The target was a class I SAM-dependent methyltransferase from Paenibacillus.

Target sequence: MPRSFANQGAFASLVATNWPERLLDCAAFDPTCLTFVSVLGLSYYLPQEAFIRLLRKLANLLPAGSGLAYDYPDELTFTPKAGERARKQVMMAAQAGEPMVSSYSSAELESLLEEAGLLAYEHLTPAVIDARLLAACNASRTGEPLAAFDNVHYCLAVKRS

Starting minibinder: MTREEIREKLEEEADKQGVDIDDIFDEINELLKESELDSDEEEARLYFYMSILVNIFQISNLS

Computed backbone of the complex, before any changes:
Amino acid sequence: MPRSFANQGAFASLVATNWPERLLDCAAFDPTCLTFVSVLGLSYYLPQEAFIRLLRKLANLLPAGSGLAYDYPDELTFTPKAGERARKQVMMAAQAGEPMVSSYSSAELESLLEEAGLLAYEHLTPAVIDARLLAACNASRTGEPLAAFDNVHYCLAVKRS
Amino acid sequence: MTREEIREKLEEEADKQGVDIDDIFDEINELLKESELDSDEEEARLYFYMSILVNIFQISNLS
């Protein structure tokens, strides 16, 4: 039987702050409800070990059937092969004193989450996002088209029972 | 957030970008049709796609 995802107050707070300690300390989280958790926009600013610990903690807290969305910069992000927008963002973040510090392999993250019972349901690359989520809205826009950020991948994982 | 609350957020962000929300949901619905449906999987994918678009639109507003 399908179950609707319950809104827990923590979800809105998580999106607004993106601070791992606040996520882990949220008293409103009810582990008996199906939950959708999003940690988008966070992985670049954490050391790899800290982000991995966060994902493992979320994986262990989530009830069976709950979803987790995360994004990450791919392994090319800090190399000359990165897209021009990604290279600009890395430079601008460092100049603002908020350096981007981590990149990831999709295989490593998916394997780590699978060990905690979170199975990869979907993985979207920048090209797929442009082609599959932004095409119609860009066709109706005037001006510069919206684009996915270079080298940032988006993943959906779901907790198995 | 409830499904309705994240939809409202997406509508707000789409409006800031001059994007018709109907175009957004036409594309989302095409993606959902391509999957063989488990209702829980369909719901998780709906939340996922809406969250991605909110994130991308917010970044575009900042640049």

Every structure and every shift in binding described here was computed, and none was measured.

## Mutant 1

The binder received leucine in place of Met1, isoleucine in place of Asp23 (helix 2) and glutamine in place of Glu41 (helix 3). The old residues touched the target's Phe11, Ala136 and Tyr121, respectively. Predicted binding was weaker, so the starting design remained the template for further changes. Ile23 and Gln41 added contacts, but Leu1 had no steady partner. The binder shifted and its Glu27 lost its hydrogen bonds to the target backbone, which may have outweighed the gains.

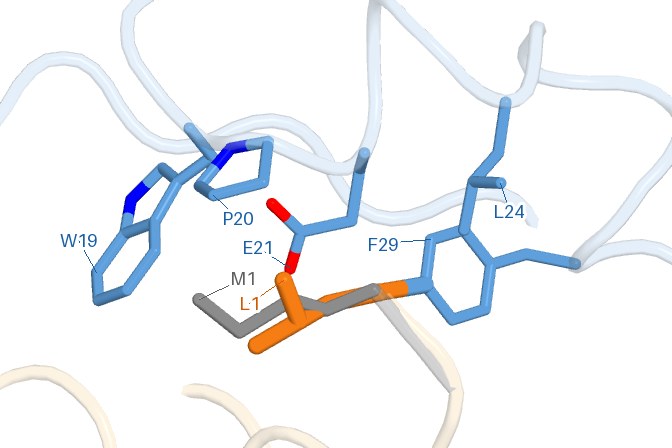
Leucine (orange) in place of Met1 (gray, old binder overlaid on the new pose), with target Trp19, Pro20 and Leu24 in blue. These views use one predicted model apiece and draw its polar contacts as dashes; a bond that most other predictions lack is treated as absent in the text.

## Mutant 2

Helix 3 took serine in place of Asn55, which touched target Leu40 and hydrogen-bonded to Tyr154, and valine in place of Ile56, which lay against target Ala148. Predicted binding was essentially unchanged, and the template stayed. The Leu40 contact disappeared, but the smaller side chains kept the other interactions, which apparently sufficed.

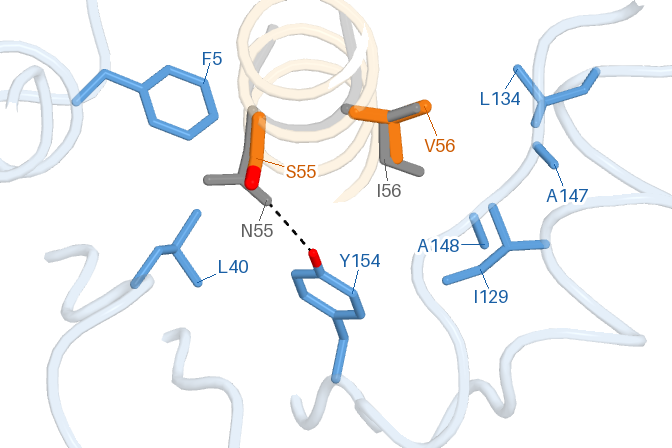
Serine and valine in place of Asn55 and Ile56, with target Leu40, Ala148 and Tyr154.

## Mutant 3

This mutant had tryptophan in place of Asp40, arginine in place of Tyr49 and phenylalanine in place of Leu53. Asp40 had no steady partner and Leu53 only grazed the target, whereas Tyr49 hydrogen-bonded to target Glu122 and packed against Leu124 and Leu133. The calculation strongly disfavored the set. No reliable bound structure emerged, perhaps because arginine could not stand in for a ring against two leucines.

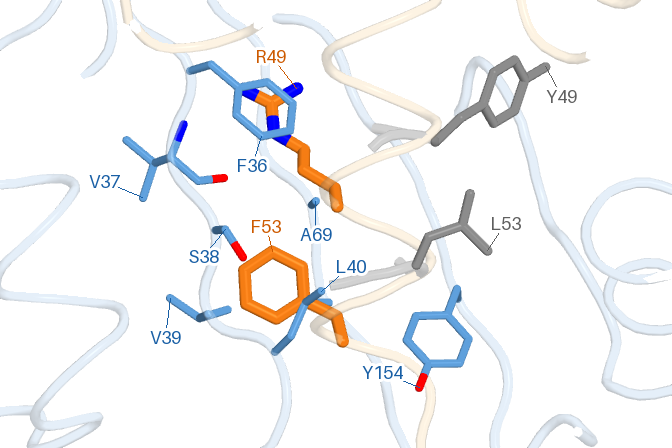
Arginine and phenylalanine in place of Tyr49 and Leu53, overlaid on the earlier pose, with target Phe36, Leu40 and Tyr154.

## Mutant 4

Next came valine in place of Phe48 and tryptophan in place of Ile52, both in helix 3. Phe48 lay across the target's strands, touching Phe36, Ala69, Glu122, Leu124, Tyr154, Cys155 and Leu156; Ile52 met target Leu133 and Tyr154. Predicted binding was far weaker, and the binder could not be placed with confidence. Valine may have left a hollow, or tryptophan may have crowded the interface.

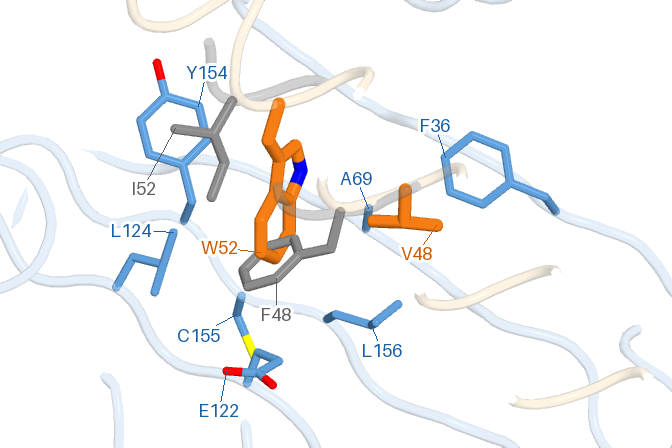
Valine and tryptophan in place of Phe48 and Ile52, with target Phe36, Leu124 and Tyr154.

## Mutant 5

Histidine in place of Asn55, the partner of target Leu40 and Tyr154, was paired with glutamine in place of Asn61, which had no steady contact. The pair was predicted to stabilize the complex, and this mutant became the template. His55 kept both interactions and also packed against Tyr154, while Gln61 stayed free. A ring able to hydrogen-bond plausibly suited this site, though neither change was tested alone.

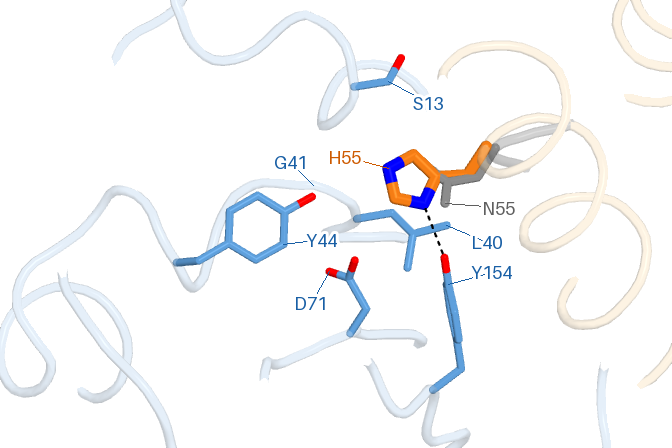
Histidine in place of Asn55, with target Leu40, Tyr44 and Tyr154.

## Mutant 6

The changes were lysine in place of Glu27, isoleucine in place of Leu31 and valine in place of Ile52. All three old residues touched target Leu133. Glu27 also hydrogen-bonded to the target backbone at Ala135 and Ala136, while Leu31 met target Arg132 and Ile52 met target Tyr154. Superior by the score, this mutant became the template. Lys27 and Ile31 packed against Arg132, Val52 kept Tyr154, and binder Ile24 and Ile56 reached target Cys137 and Ile129. Repacking may have helped, but with hydrogen bonds lost and like charges brought together, the contacts did not readily explain the gain.

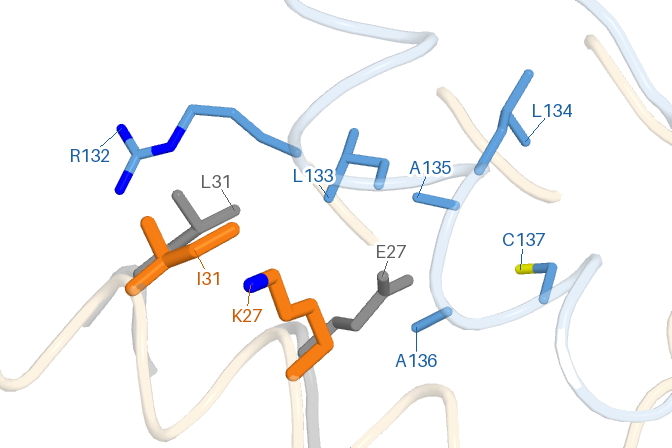
Lysine and isoleucine in place of Glu27 and Leu31, with target Arg132, Leu133 and Ala136.

## Mutant 7

Arginine in place of Lys27, which touched target Arg132 and Ala136, came with proline in place of Asp38, a loop residue without a steady partner. The calculation showed no clear preference, so the template stood. Arg27 hydrogen-bonded to the backbone of Arg132 but sat near its positive charge, and these effects may have canceled.

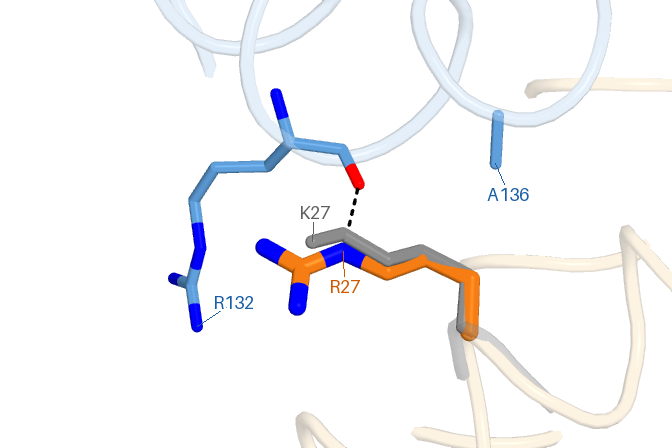
Arginine in place of Lys27, with target Arg132 and Ala136.

## Mutant 8

Asparagine returned in place of His55, beside target Leu40 and Tyr154, along with serine in place of Phe57, which packed against target Cys137 and Leu146. The changes were predicted to destabilize the complex. The binder shifted, and Asn55 kept histidine's partners while Ser57 found none, making the lost hydrophobic packing a plausible contributor.

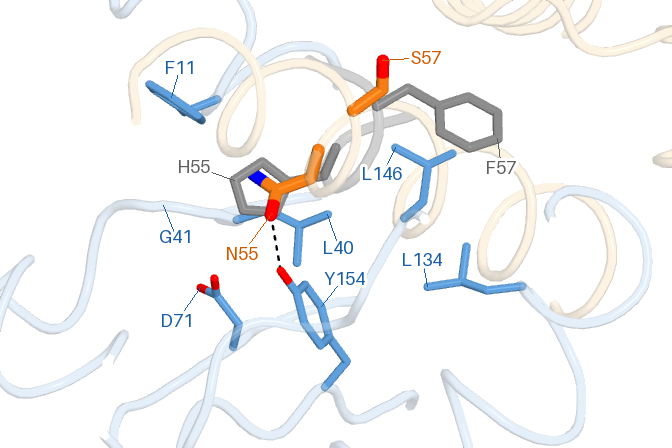
Asparagine and serine in place of His55 and Phe57, with target Leu40, Leu146 and Tyr154.

## Mutant 9

This mutant carried tyrosine in place of Ile24, which touched target Cys137, and valine in place of Ala44, which only brushed target Phe36, Leu156 and Val158. It was far inferior by the score. Tyr24 added target Leu133 and Val44 met target Phe11 and Leu156, but binder Lys27 lost target Ala136. The extra bulk may have kept the helices from seating properly.

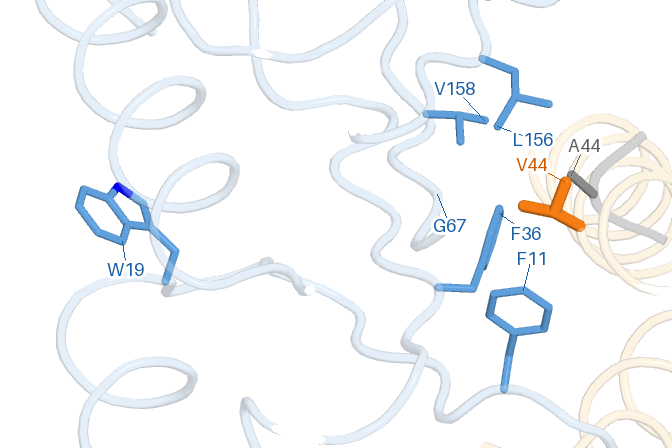
Valine in place of Ala44, with target Phe11, Phe36 and Leu156.

## Mutant 10

Three side chains shrank, with alanine in place of Gln17 (helix 1), serine in place of Glu41 and threonine in place of Ile59. The originals touched target Leu146, Tyr121 and Phe149, respectively. The calculation disfavored this mutant. Ala17 kept a backbone hydrogen bond to target Arg141 but lost Leu146. Ser41 and Thr59 retained their aromatic partners, though they probably covered them less well.

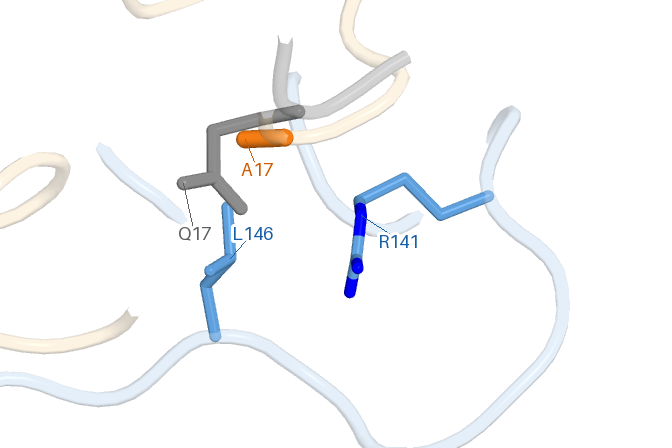
Alanine in place of Gln17, with target Arg141 and Leu146.

## Mutant 11

Helix 3 received arginine in place of Tyr47, which rested on target Phe36, and glutamine in place of Val54, which had no steady contact. Predicted binding was stronger, and both changes entered the template. Arg47 still lay against Phe36, while Gln54 stayed free. The binder shifted so that its Met1 formed a backbone-to-backbone hydrogen bond with Phe36, its Ile6 packed against that residue, and its Val52 reached target Leu124. The gain probably came from this new seating.

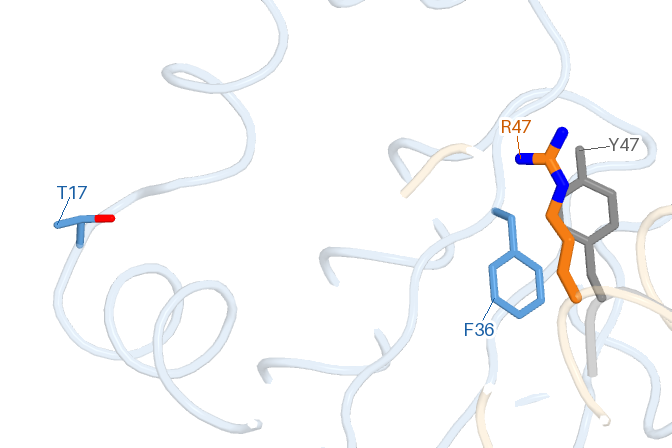
Arginine in place of Tyr47, with target Thr17 and Phe36.

## Mutant 12

Asparagine was put in place of both Gln17, the partner of target Arg141 and Leu146, and Asp40, which now touched target Leu34. The mutant was about level by the score and was not adopted. All those contacts persisted, and the hydrogen bond to Arg141, involving the backbone, presumably depended little on side-chain length.

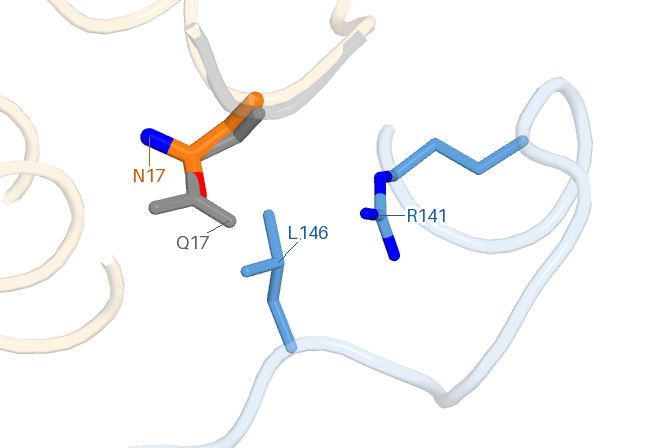
Asparagine in place of Gln17, with target Arg141 and Leu146.

## Mutant 13

Histidine in place of Arg45 was combined with arginine in place of Phe48. Arg45 formed a salt bridge with target Glu122 and a hydrogen bond to the backbone of target Tyr121, while Phe48 covered the strands. The pair was predicted to destabilize the complex severely, and no dependable arrangement was found. Burying a charge in a largely nonpolar patch was probably costly, as was giving up the bridging arginine.

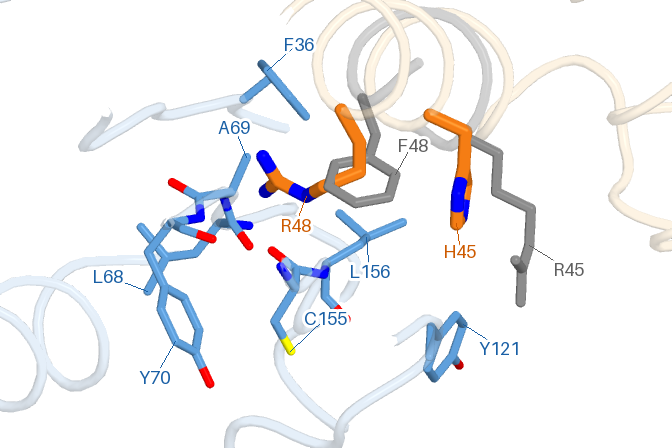
Histidine and arginine in place of Arg45 and Phe48, overlaid on the earlier pose, with target Phe36, Tyr121 and Leu156.

## Mutant 14

Two starting residues returned: tyrosine in place of Arg47, on target Phe36, and asparagine in place of His55, on target Leu40 and Tyr154. Predicted binding weakened. Both kept those partners and Tyr47 added target Phe11, but the binder moved and its Met1 and Ile6 left Phe36. This suggested that Arg47, His55 or both helped to position the whole binder.

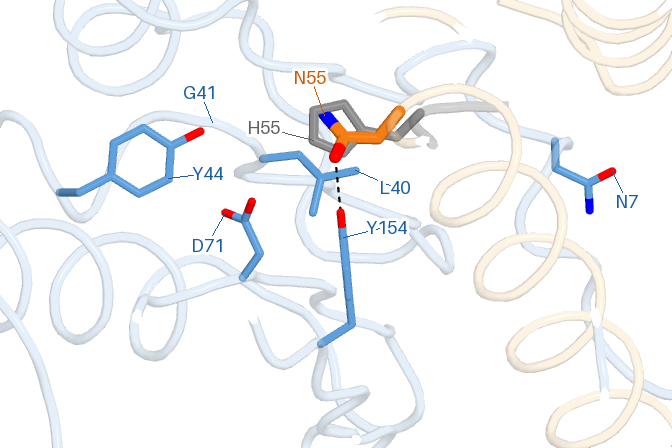
Asparagine in place of His55, with target Leu40, Tyr44 and Tyr154.

## Mutant 15

The binder took valine in place of Ile31, alanine in place of Glu34 and arginine in place of Glu41. From helix 2, Ile31 packed against target Arg132 and Glu34 formed a salt bridge with it; Glu41 touched target Tyr121. The calculation heavily disfavored the result. Val31 and Arg41 kept their partners, but the bridge vanished, a likely part of the cost. Binder Arg45 also lost its hydrogen bond to Tyr121.

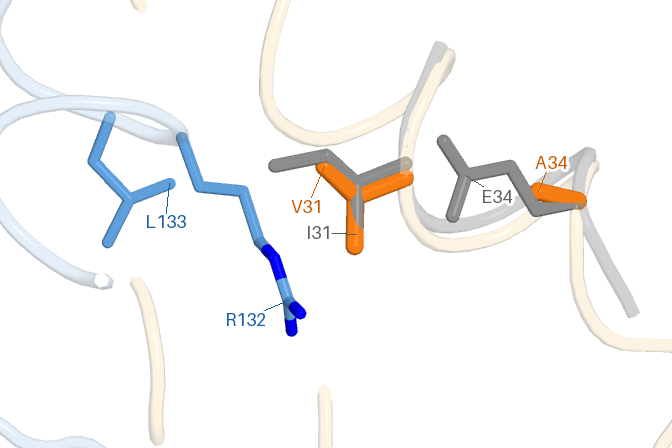
Valine and alanine in place of Ile31 and Glu34, with target Arg132 and Leu133.

## Mutant 16

Tyrosine in place of Ile6, methionine in place of Phe48 and valine in place of Ile59 altered the residues facing target Phe36, the strand patch and target Phe149, respectively. The mutant was inferior by the score. Tyr6 hydrogen-bonded to target Ser13 and Val59 kept Phe149, but Met48 missed target Ala69 and Glu122, and binder Met1 lost its backbone bond. Flexible methionine probably filled the patch less well than a flat ring.

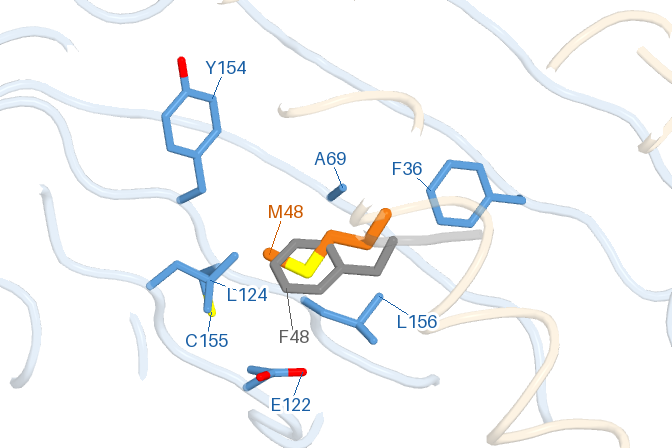
Methionine in place of Phe48, with target Phe36, Ala69 and Glu122.

## Mutant 17

Tyrosine stood in place of both Arg45, which engaged target Tyr121 and Glu122, and Phe57, which touched target Leu134 and Leu146. Predicted binding was weaker. Tyr45 kept the hydrogen bond to Tyr121 and reached target Leu156 but could not form a salt bridge, while Tyr57 lost Leu134. The added packing apparently did not repay these losses.

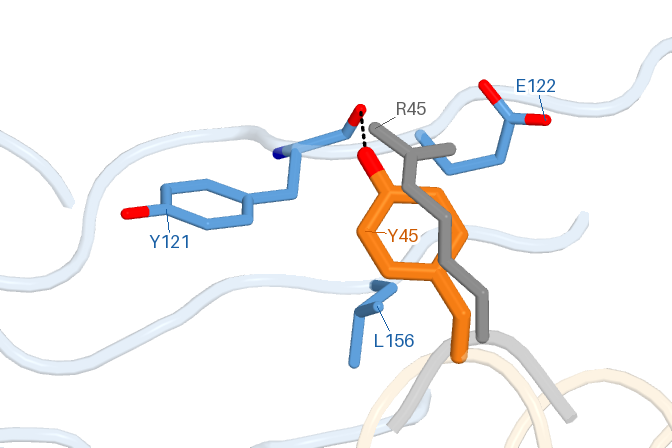
Tyrosine in place of Arg45, with target Tyr121, Glu122 and Leu156.

## Mutant 18

Helix 3 carried leucine in place of Glu41, beside target Tyr121; isoleucine in place of Phe48, on the strands; and methionine in place of the uncontacted Gln54. The set was predicted to destabilize the complex greatly. Leu41 added target Val158 and Met54 stayed free, but Ile48 held only target Ala69 and Leu156, and the shifted binder lost contacts with target Phe36. A short, branched side chain seemed unable to span the patch.

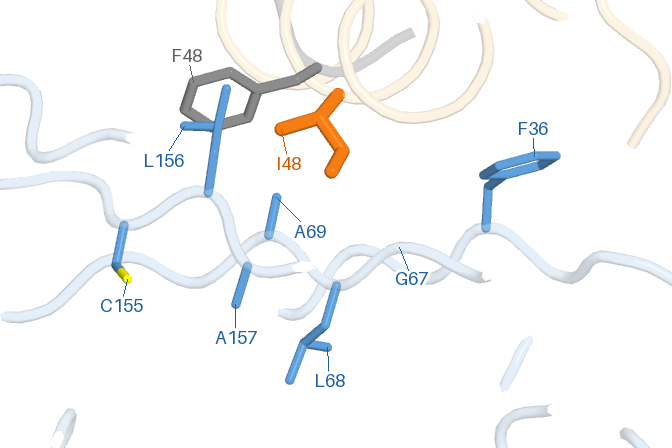
Isoleucine in place of Phe48, with target Phe36, Ala69 and Leu156.

## Mutant 19

Tyrosine in place of Phe48, on the strands, came with phenylalanine in place of both Val19, a loop residue touching target Cys137, and Leu53, which met target Leu133 and Leu134. The calculation disfavored the combination. All three kept their partners, Tyr48 hydrogen-bonded to the backbone of target Tyr154, and Phe19 added target Arg141 and Leu146. However, binder Gln17, Ile31 and Arg45 lost interactions, suggesting that the larger side chains disturbed the fit elsewhere.

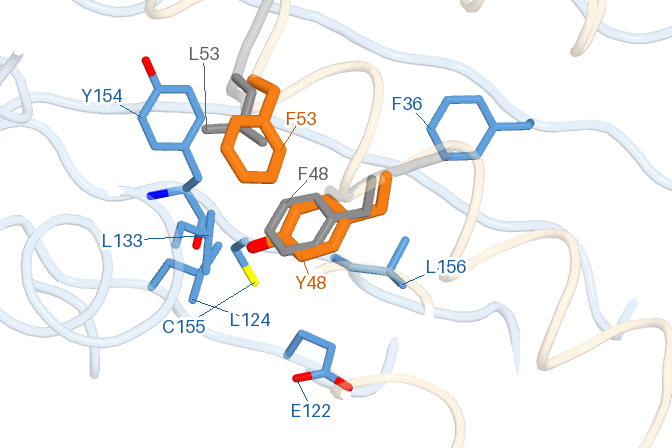
Tyrosine and phenylalanine in place of Phe48 and Leu53, with target Phe36, Leu133 and Tyr154.

## The design and its lessons

Mutant 11 was the best overall, with far stronger predicted binding than the starting design. It had accumulated Lys27, Ile31, Arg47, Val52, Gln54, His55 and Gln61.

Final sequence: MTREEIREKLEEEADKQGVDIDDIFDKINEILKESELDSDEEEARLRFYMSVLQHIFQISQLS

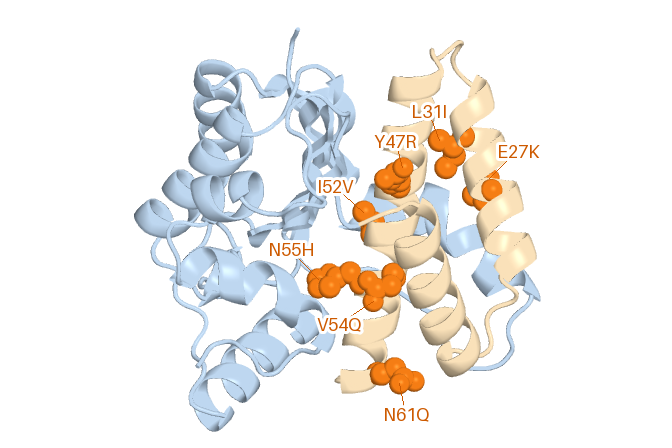
The final complex, with the target pale blue, the binder pale orange and side chains differing from the start as orange spheres.

Because changes always came in groups, the preferences of single positions remained inferences. The predictions favored an interface built on binder helix 3, with phenylalanine at 48 spanning the target's strands and Arg45 and Tyr49 engaging target Glu122. Around this core, they favored arginine at 47 against target Phe36, compact valine at 52, histidine at 55 against target Tyr154, and nonpolar side chains at 57 and 59 against target Leu146 and Phe149. On helix 2, they favored an acid at 34 to pair with target Arg132.

The calculation disfavored mutants that replaced binder Phe48, removed either salt bridge or added bulk at binder positions 24, 44, 52 and 53. New local contacts often failed to improve predicted binding when established ones were lost elsewhere.